The target was a chemoreceptor zinc-binding domain-containing protein from Rhodobacterales. Its site was a helical surface where alanine, leucine and methionine lay among polar and charged side chains, and the binder was a 119-residue nanobody.

Target sequence: MSDDGFREEITEAIRAHGAWKHRLRSAAMKNETDLPVQDICRDDRCRFGKWLAGVAPTERSRARLETVKALHSDFHKNAGMIAQKIADGNTAVAIAALDSEIYNAKSQQLTAALMEWKAQG

Starting nanobody: EVQLVESGGGVVQPGGSLRLSCAASGFTISSNIMYWYRQAAGIERELIASILVDGTTVYVDSVKGRFTISRDNSENTMYLQMNSLRAEDTGLYYCATLLIVRGGAVTVWGQGTLVTVSS

Modelled complex:
Amino acid sequence: MSDDGFREEITEAIRAHGAWKHRLRSAAMKNETDLPVQDICRDDRCRFGKWLAGVAPTERSRARLETVKALHSDFHKNAGMIAQKIADGNTAVAIAALDSEIYNAKSQQLTAALMEWKAQG
Amino acid sequence: EVQLVESGGGVVQPGGSLRLSCAASGFTISSNIMYWYRQAAGIERELIASILVDGTTVYVDSVKGRFTISRDNSENTMYLQMNSLRAEDTGLYYCATLLIVRGGAVTVWGQGTLVTVSS
């Protein structure tokens, strides 16, 4: 995998996962009850999840890869729970969850881990 | 000001144990992913263990089962318990974290503590 290809994939992952807050808020404000919750909650349906599944672990990279996978899975699990609230019509609860310290912390942890991986390999 | 200070390195025989400490100031370790890296002579620094905010721990295969990362949030200190030490564990051990500031990011490193496993 080229160094430029790796850096581009990490940068796109940061952008894409950072955009989820706005996407879910917009869906809540529009009362989009047809959200694909089953896809949102899964870490293997997004571009980054598919890319991660294709990364061959090495002895040197295994701890990094496991760290990122755990945070990415946890992010999608939380996003899926919020999407479920929107699908159930509980949009005020969903918006409160998106503005919560819990959502912000999970998003920030994933971003920090991705930036660390990009910086340190 | 943000600082990490490692301690507890030393010389030990194969099969021995050491406990490394990483004292943090200027930020809260319980709110950040914390890392242990090691650097053997002539080799790039490698990530060997992580402790996530929720307490989940991750290890590289070569240390799994022998090393344990932990933290004491009341002392703002992270630890690495190293058991069954081998010659290949010799190296400089660093703790680190990435802090996000004003939309940018900076990795904070300790000075490192030397572990020597004499054959």

At the start, the nanobody's CDR1 and CDR2 loops met target Leu71 and Gln109, CDR3 lay over target Ala112 and Met115, and the framework reached target Arg64. All structures and binding effects described here were computed, and only experiments could confirm them. Each mutant was compared with its parent, the best design up to that point. All mutations were in the nanobody, whose numbering is sequential rather than based on an antibody scheme.

## Mutant 1: position 35

Tyrosine 35 to lysine, in CDR1, was predicted to be a strongly affinity-reducing change. The tyrosine had rested against target Glu116. Although lysine could in principle pair with that glutamate, no reliable complex emerged, suggesting that a flexible, charged chain could not replace the ring.

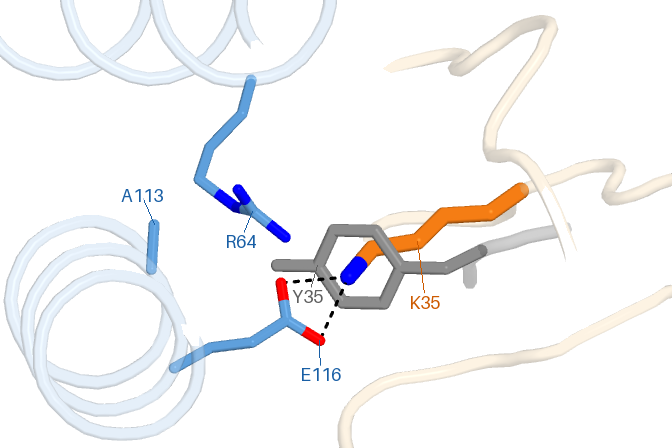
Tyrosine 35 (gray) to lysine (orange), with target Arg64, Ala113 and Glu116 (blue). These views use one predicted model apiece and draw its polar contacts as dashes; a bond that most other predictions lack is treated as absent in the text.

## Mutant 2: position 105

Given alanine 105 to valine, in CDR3, binding was expected to improve. Alanine had only grazed target Met115, whereas valine lay against Ala112, Met115 and Glu116, probably burying more nonpolar surface. Among other shifts, binder Glu44 gained a salt bridge to target Arg60, while binder Tyr35 and Tyr37 lost contacts with target Glu116. This mutant became the parent.

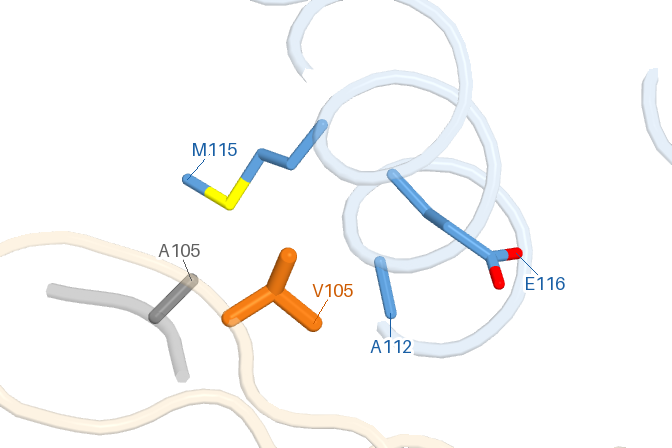
Alanine 105 to valine, with target Ala112, Met115 and Glu116.

## Mutant 3: positions 53, 54 and 105

Together, valine 53 to phenylalanine, aspartate 54 to glutamate and valine 105 to alanine greatly destabilized the modelled complex. In the parent's CDR2, Val53 had touched target Ala105 and Gln109, and Asp54 had sat near the like-charged target Asp74. The mutant could not be placed reliably, and no single mutation could be blamed.

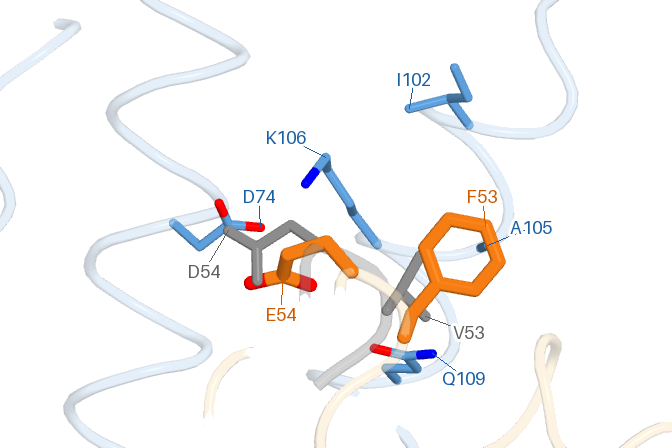
Valine 53 to phenylalanine and aspartate 54 to glutamate, with target Asp74, Ala105 and Gln109.

## Mutant 4: positions 53, 54 and 105

Valine 53 to phenylalanine, aspartate 54 to glycine and valine 105 to serine made for a far worse predicted binder. Glycine removed the negative charge beside target Asp74, but both contacting valines were replaced as well, and no dependable binding geometry remained.

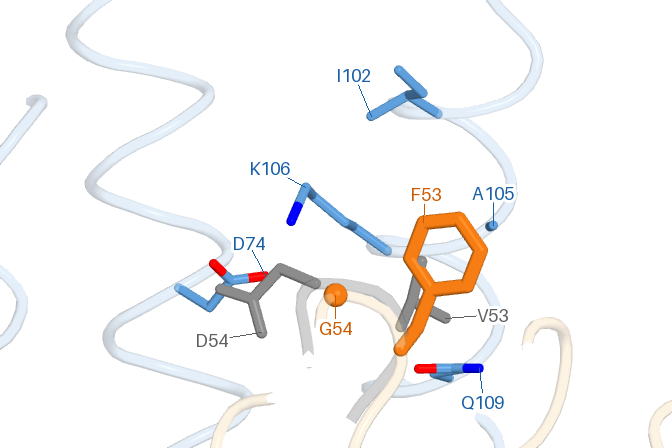
Valine 53 to phenylalanine and aspartate 54 to glycine, with target Asp74, Ala105 and Gln109.

## Mutant 5: position 100

With isoleucine 100 to valine, in CDR3, computed binding was much weaker than the parent's. Isoleucine had covered target Gln108, Thr111 and Ala112. Removing just one carbon left the complex uncertain, so the longer side chain's reach may have mattered.

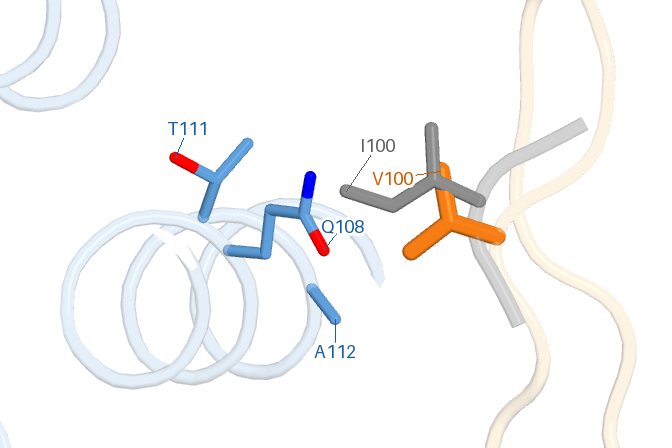
Isoleucine 100 to valine, with target Gln108, Thr111 and Ala112.

## Mutant 6: position 33

Isoleucine 33 to glutamate, in CDR1, was expected to lower affinity sharply. Isoleucine had nestled against target Leu71 and Gln109, and the mutant gave no convincing complex. Burying a carboxylate beside leucine probably cost hydration without supplying a charged partner.

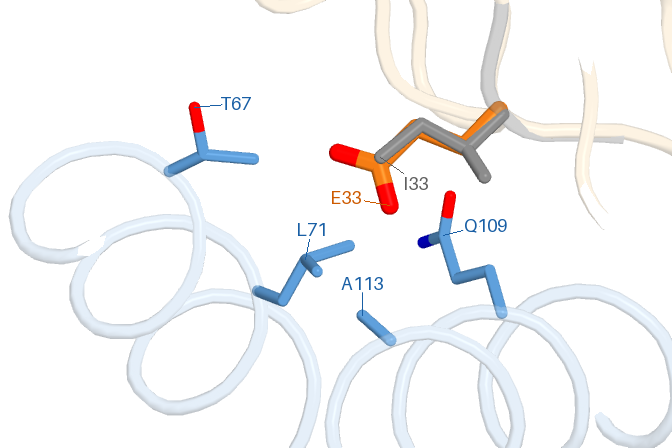
Isoleucine 33 to glutamate, laid onto the parent's pose, with target Leu71 and Gln109.

## Mutant 7: position 31

Serine 31 to methionine, in CDR1, was predicted to be an affinity-enhancing change. Serine had scarcely reached target Ala105, while methionine lay against both Ala105 and Ile102. Its long, nonpolar chain appeared to extend the hydrophobic interface. This mutant became the parent, retaining Val105.

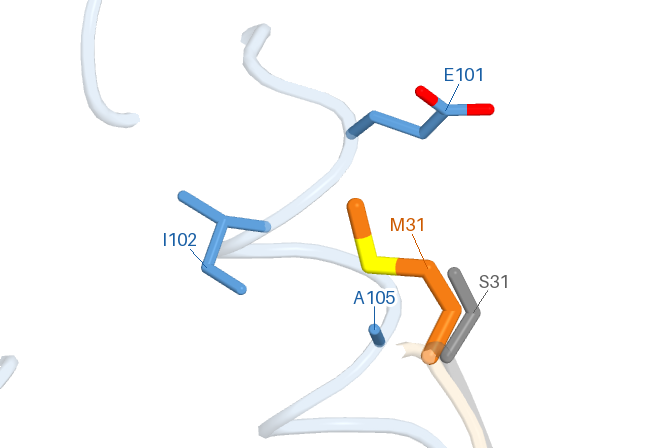
Serine 31 to methionine, with target Glu101, Ile102 and Ala105.

## Mutant 8: position 53

Given valine 53 to threonine, diminished binding was expected. Threonine kept the backbone hydrogen bond to target Gln109 and also bonded through its side chain, but it gave up target Ala105 and Lys106. Binder Met31 lost target Ile102 too. The new hydrogen bond apparently did not repay the lost packing.

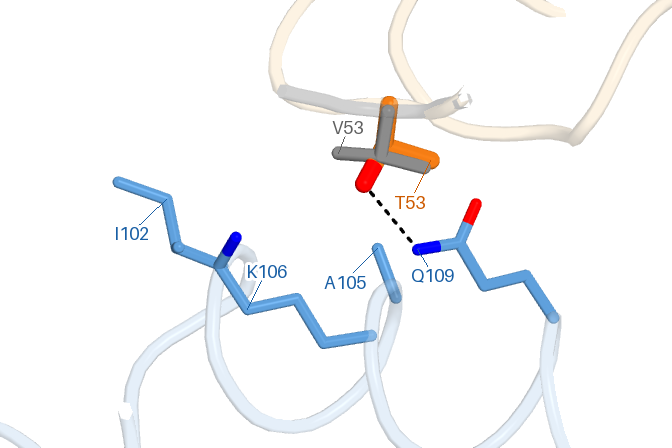
Valine 53 to threonine, with target Ala105, Lys106 and Gln109.

## Mutant 9: positions 53, 54 and 105

Combining valine 53 to phenylalanine, aspartate 54 to glycine and valine 105 to proline strongly destabilized the computed complex. Phenylalanine reached target Ile102, but binder Met31 lost both that residue and target Ala105, suggesting competition for the patch. Proline also lacked valine's contact with target Glu116.

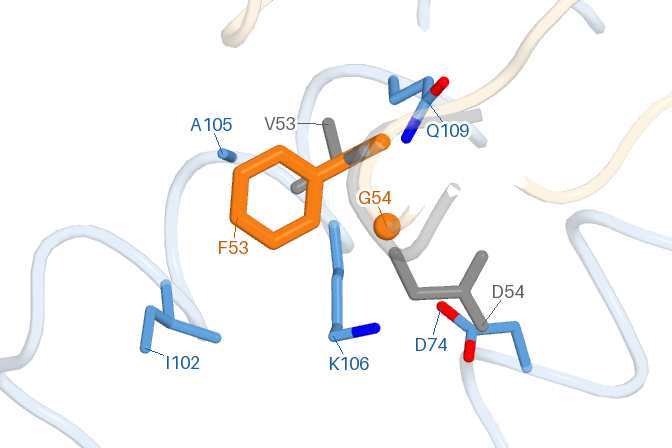
Valine 53 to phenylalanine and aspartate 54 to glycine, with target Asp74, Ile102 and Ala105.

## Mutant 10: position 107

Threonine 107 to serine, in CDR3, made for a far worse predicted binder. No reliable complex was obtained. Threonine had only brushed target Glu116 in the parent, so the contacts did not explain so large an effect.

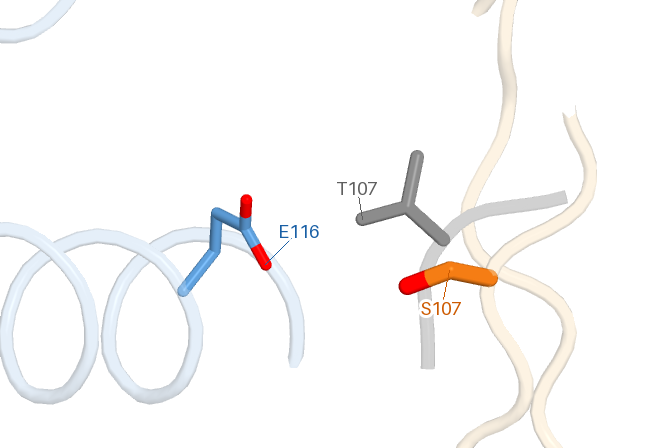
Threonine 107 to serine, with target Glu116.

## Mutant 11: positions 58, 98 and 105

With valine 58 to proline in CDR2, and leucine 98 to tyrosine and valine 105 to tyrosine in CDR3, modelled binding was far weaker than the parent's. Binder Tyr105 hydrogen-bonded to target Glu116, but the nanobody shifted, separating its Met31 from target Ile102 and Ala105. The rings may have been too bulky, although individual effects could not be separated.

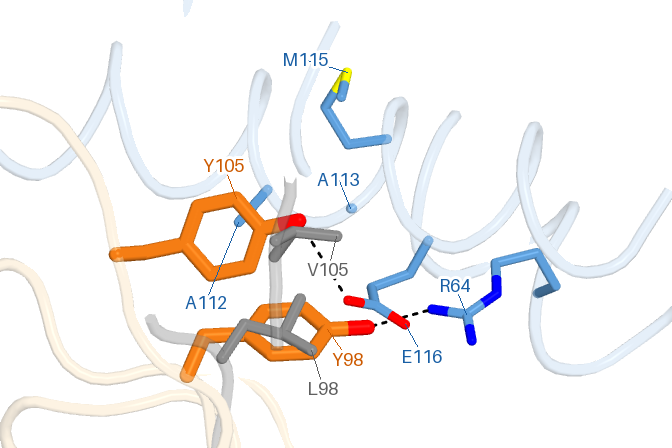
Leucine 98 to tyrosine and valine 105 to tyrosine, with target Ala112, Met115 and Glu116.

## Mutant 12: positions 31, 52 and 54

Methionine 31 to aspartate, leucine 52 to phenylalanine and aspartate 54 to threonine were together expected to lower affinity greatly. Binder Met31 had covered target Ile102 and Ala105, and Leu52 in CDR2 had covered target Ala70 and Leu71. Charge or bulk may have disrupted these nonpolar patches, but there was no trustworthy structure to show it.

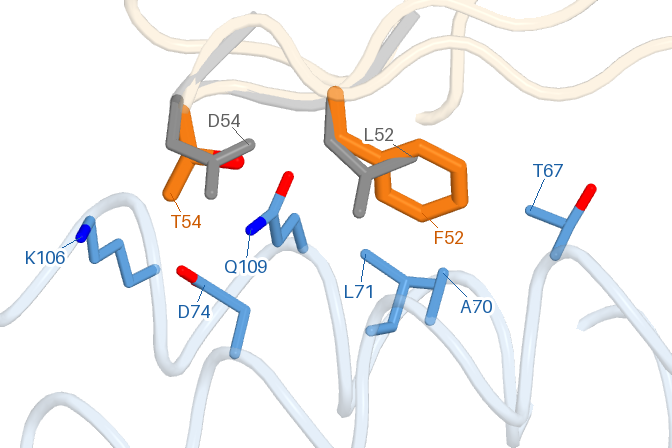
Leucine 52 to phenylalanine and aspartate 54 to threonine, laid onto the parent's pose, with target Ala70, Leu71 and Asp74.

## Mutant 13: position 104

Glycine 104 to threonine, in CDR3, was predicted to be a roughly affinity-neutral change. Both residues merely skimmed target Met115, so the added side chain seemed to find little to grip. The parent was retained.

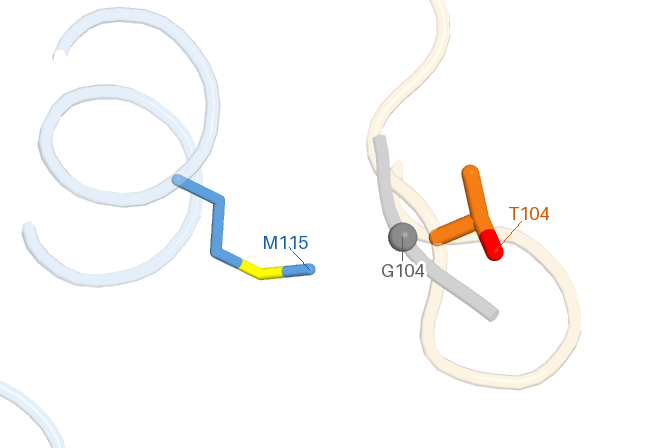
Glycine 104 to threonine, with target Met115.

## Mutant 14: position 105

Given valine 105 to tryptophan, binding was expected to be greatly diminished. Tryptophan kept target Ala112 and Met115 and exchanged Glu116 for Thr111, while binder Met31 lost target Ile102 and Ala105. Accommodating the large ring may have loosened other parts of the interface.

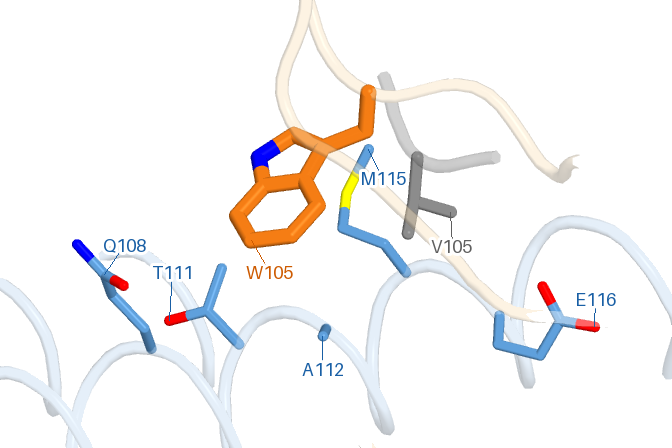
Valine 105 to tryptophan, with target Thr111, Ala112, Met115 and Glu116.

## Mutant 15: position 53

Valine 53 to phenylalanine alone severely destabilized the predicted complex. The ring reached target Ile102, but the backbone hydrogen bond to target Gln109 disappeared, and neither Phe53 nor Met31 of the binder held target Ala105. This mutation could therefore have contributed to the losses in mutants 3, 4 and 9.

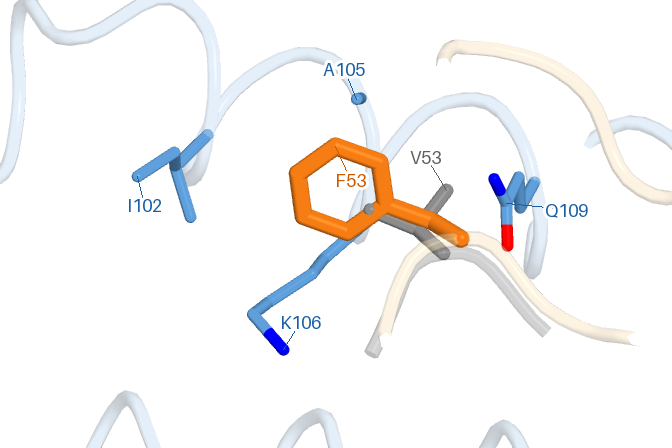
Valine 53 to phenylalanine, with target Ile102, Ala105 and Gln109.

## Mutant 16: position 53

Valine 53 to histidine made for a worse predicted binder. Histidine preserved the backbone hydrogen bond to target Gln109 but no longer packed against it, and binder Met31 lost target Ile102. As with threonine and phenylalanine, part of the cost may have come from disturbing Met31.

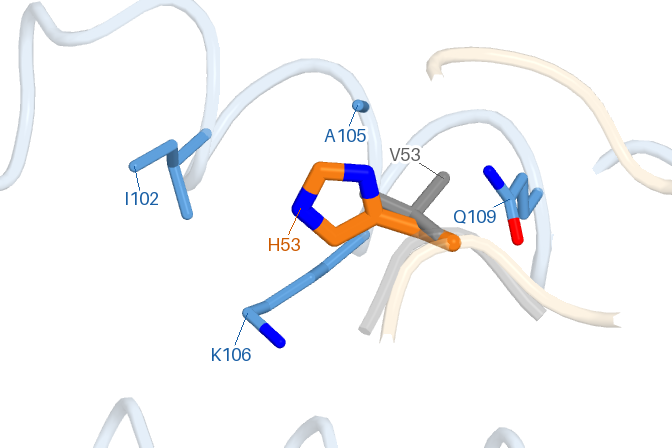
Valine 53 to histidine, with target Ile102, Lys106 and Gln109.

## Mutant 17: positions 33, 54 and 101

With isoleucine 33 to leucine, aspartate 54 to serine and valine 101 to leucine, computed binding was stronger than the parent's. Binder Ser54 hydrogen-bonded to target Asp74, replacing a like-charge approach, and binder Tyr35 gained packing and a hydrogen bond with target Glu116. Binder Leu33 kept target Leu71 but lost Gln109, while position 101 in CDR3 had no steady contact before or after. Relief of repulsion was a plausible cause, though no mutant isolated it. All three mutations were kept.

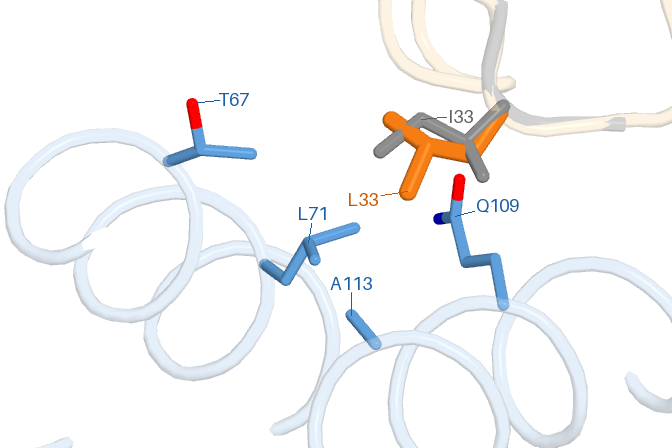
Isoleucine 33 to leucine, with target Leu71 and Gln109.

## What the target wants from a binder

Mutant 17 was the best design, with far better predicted binding than the start. It differed by Met31, Leu33, Ser54, Leu101 and Val105.

Final nanobody: EVQLVESGGGVVQPGGSLRLSCAASGFTISMNLMYWYRQAAGIERELIASILVSGTTVYVDSVKGRFTISRDNSENTMYLQMNSLRAEDTGLYYCATLLILRGGVVTVWGQGTLVTVSS

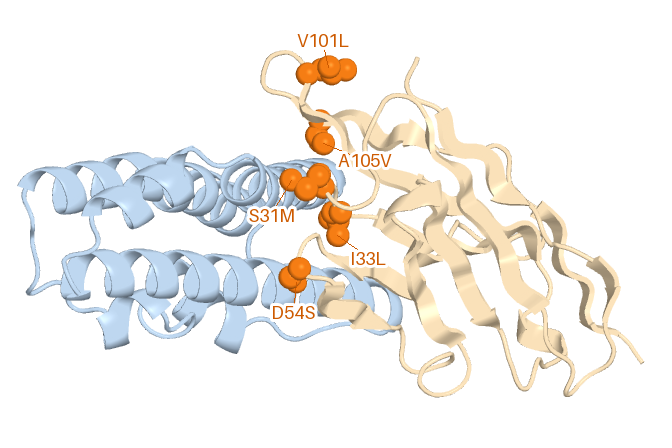
The final complex, with the target pale blue, the nanobody pale orange and side chains that differ from the start as orange spheres.

The predictions favored nonpolar side chains closely sized to the helical surface. These were methionine at binder position 31 against target Ile102, leucine or isoleucine at 33 against target Leu71, and valine at 53 beside target Gln109. In CDR3, binder Leu98, Ile100 and Val105 covered the patch around target Ala112.

The favored design matched polar target residues with polar partners: binder Tyr35 with target Arg64 and Glu116, binder Ser54 with target Asp74, and binder Glu44 with target Arg60.

The predictions disfavored glutamate at binder position 33, lysine at 35, rings or threonine at 53, tryptophan at 105, and even slight trimming at 100 or 107. A new local contact was generally a poor trade when it came at the expense of the packing made by binder Met31.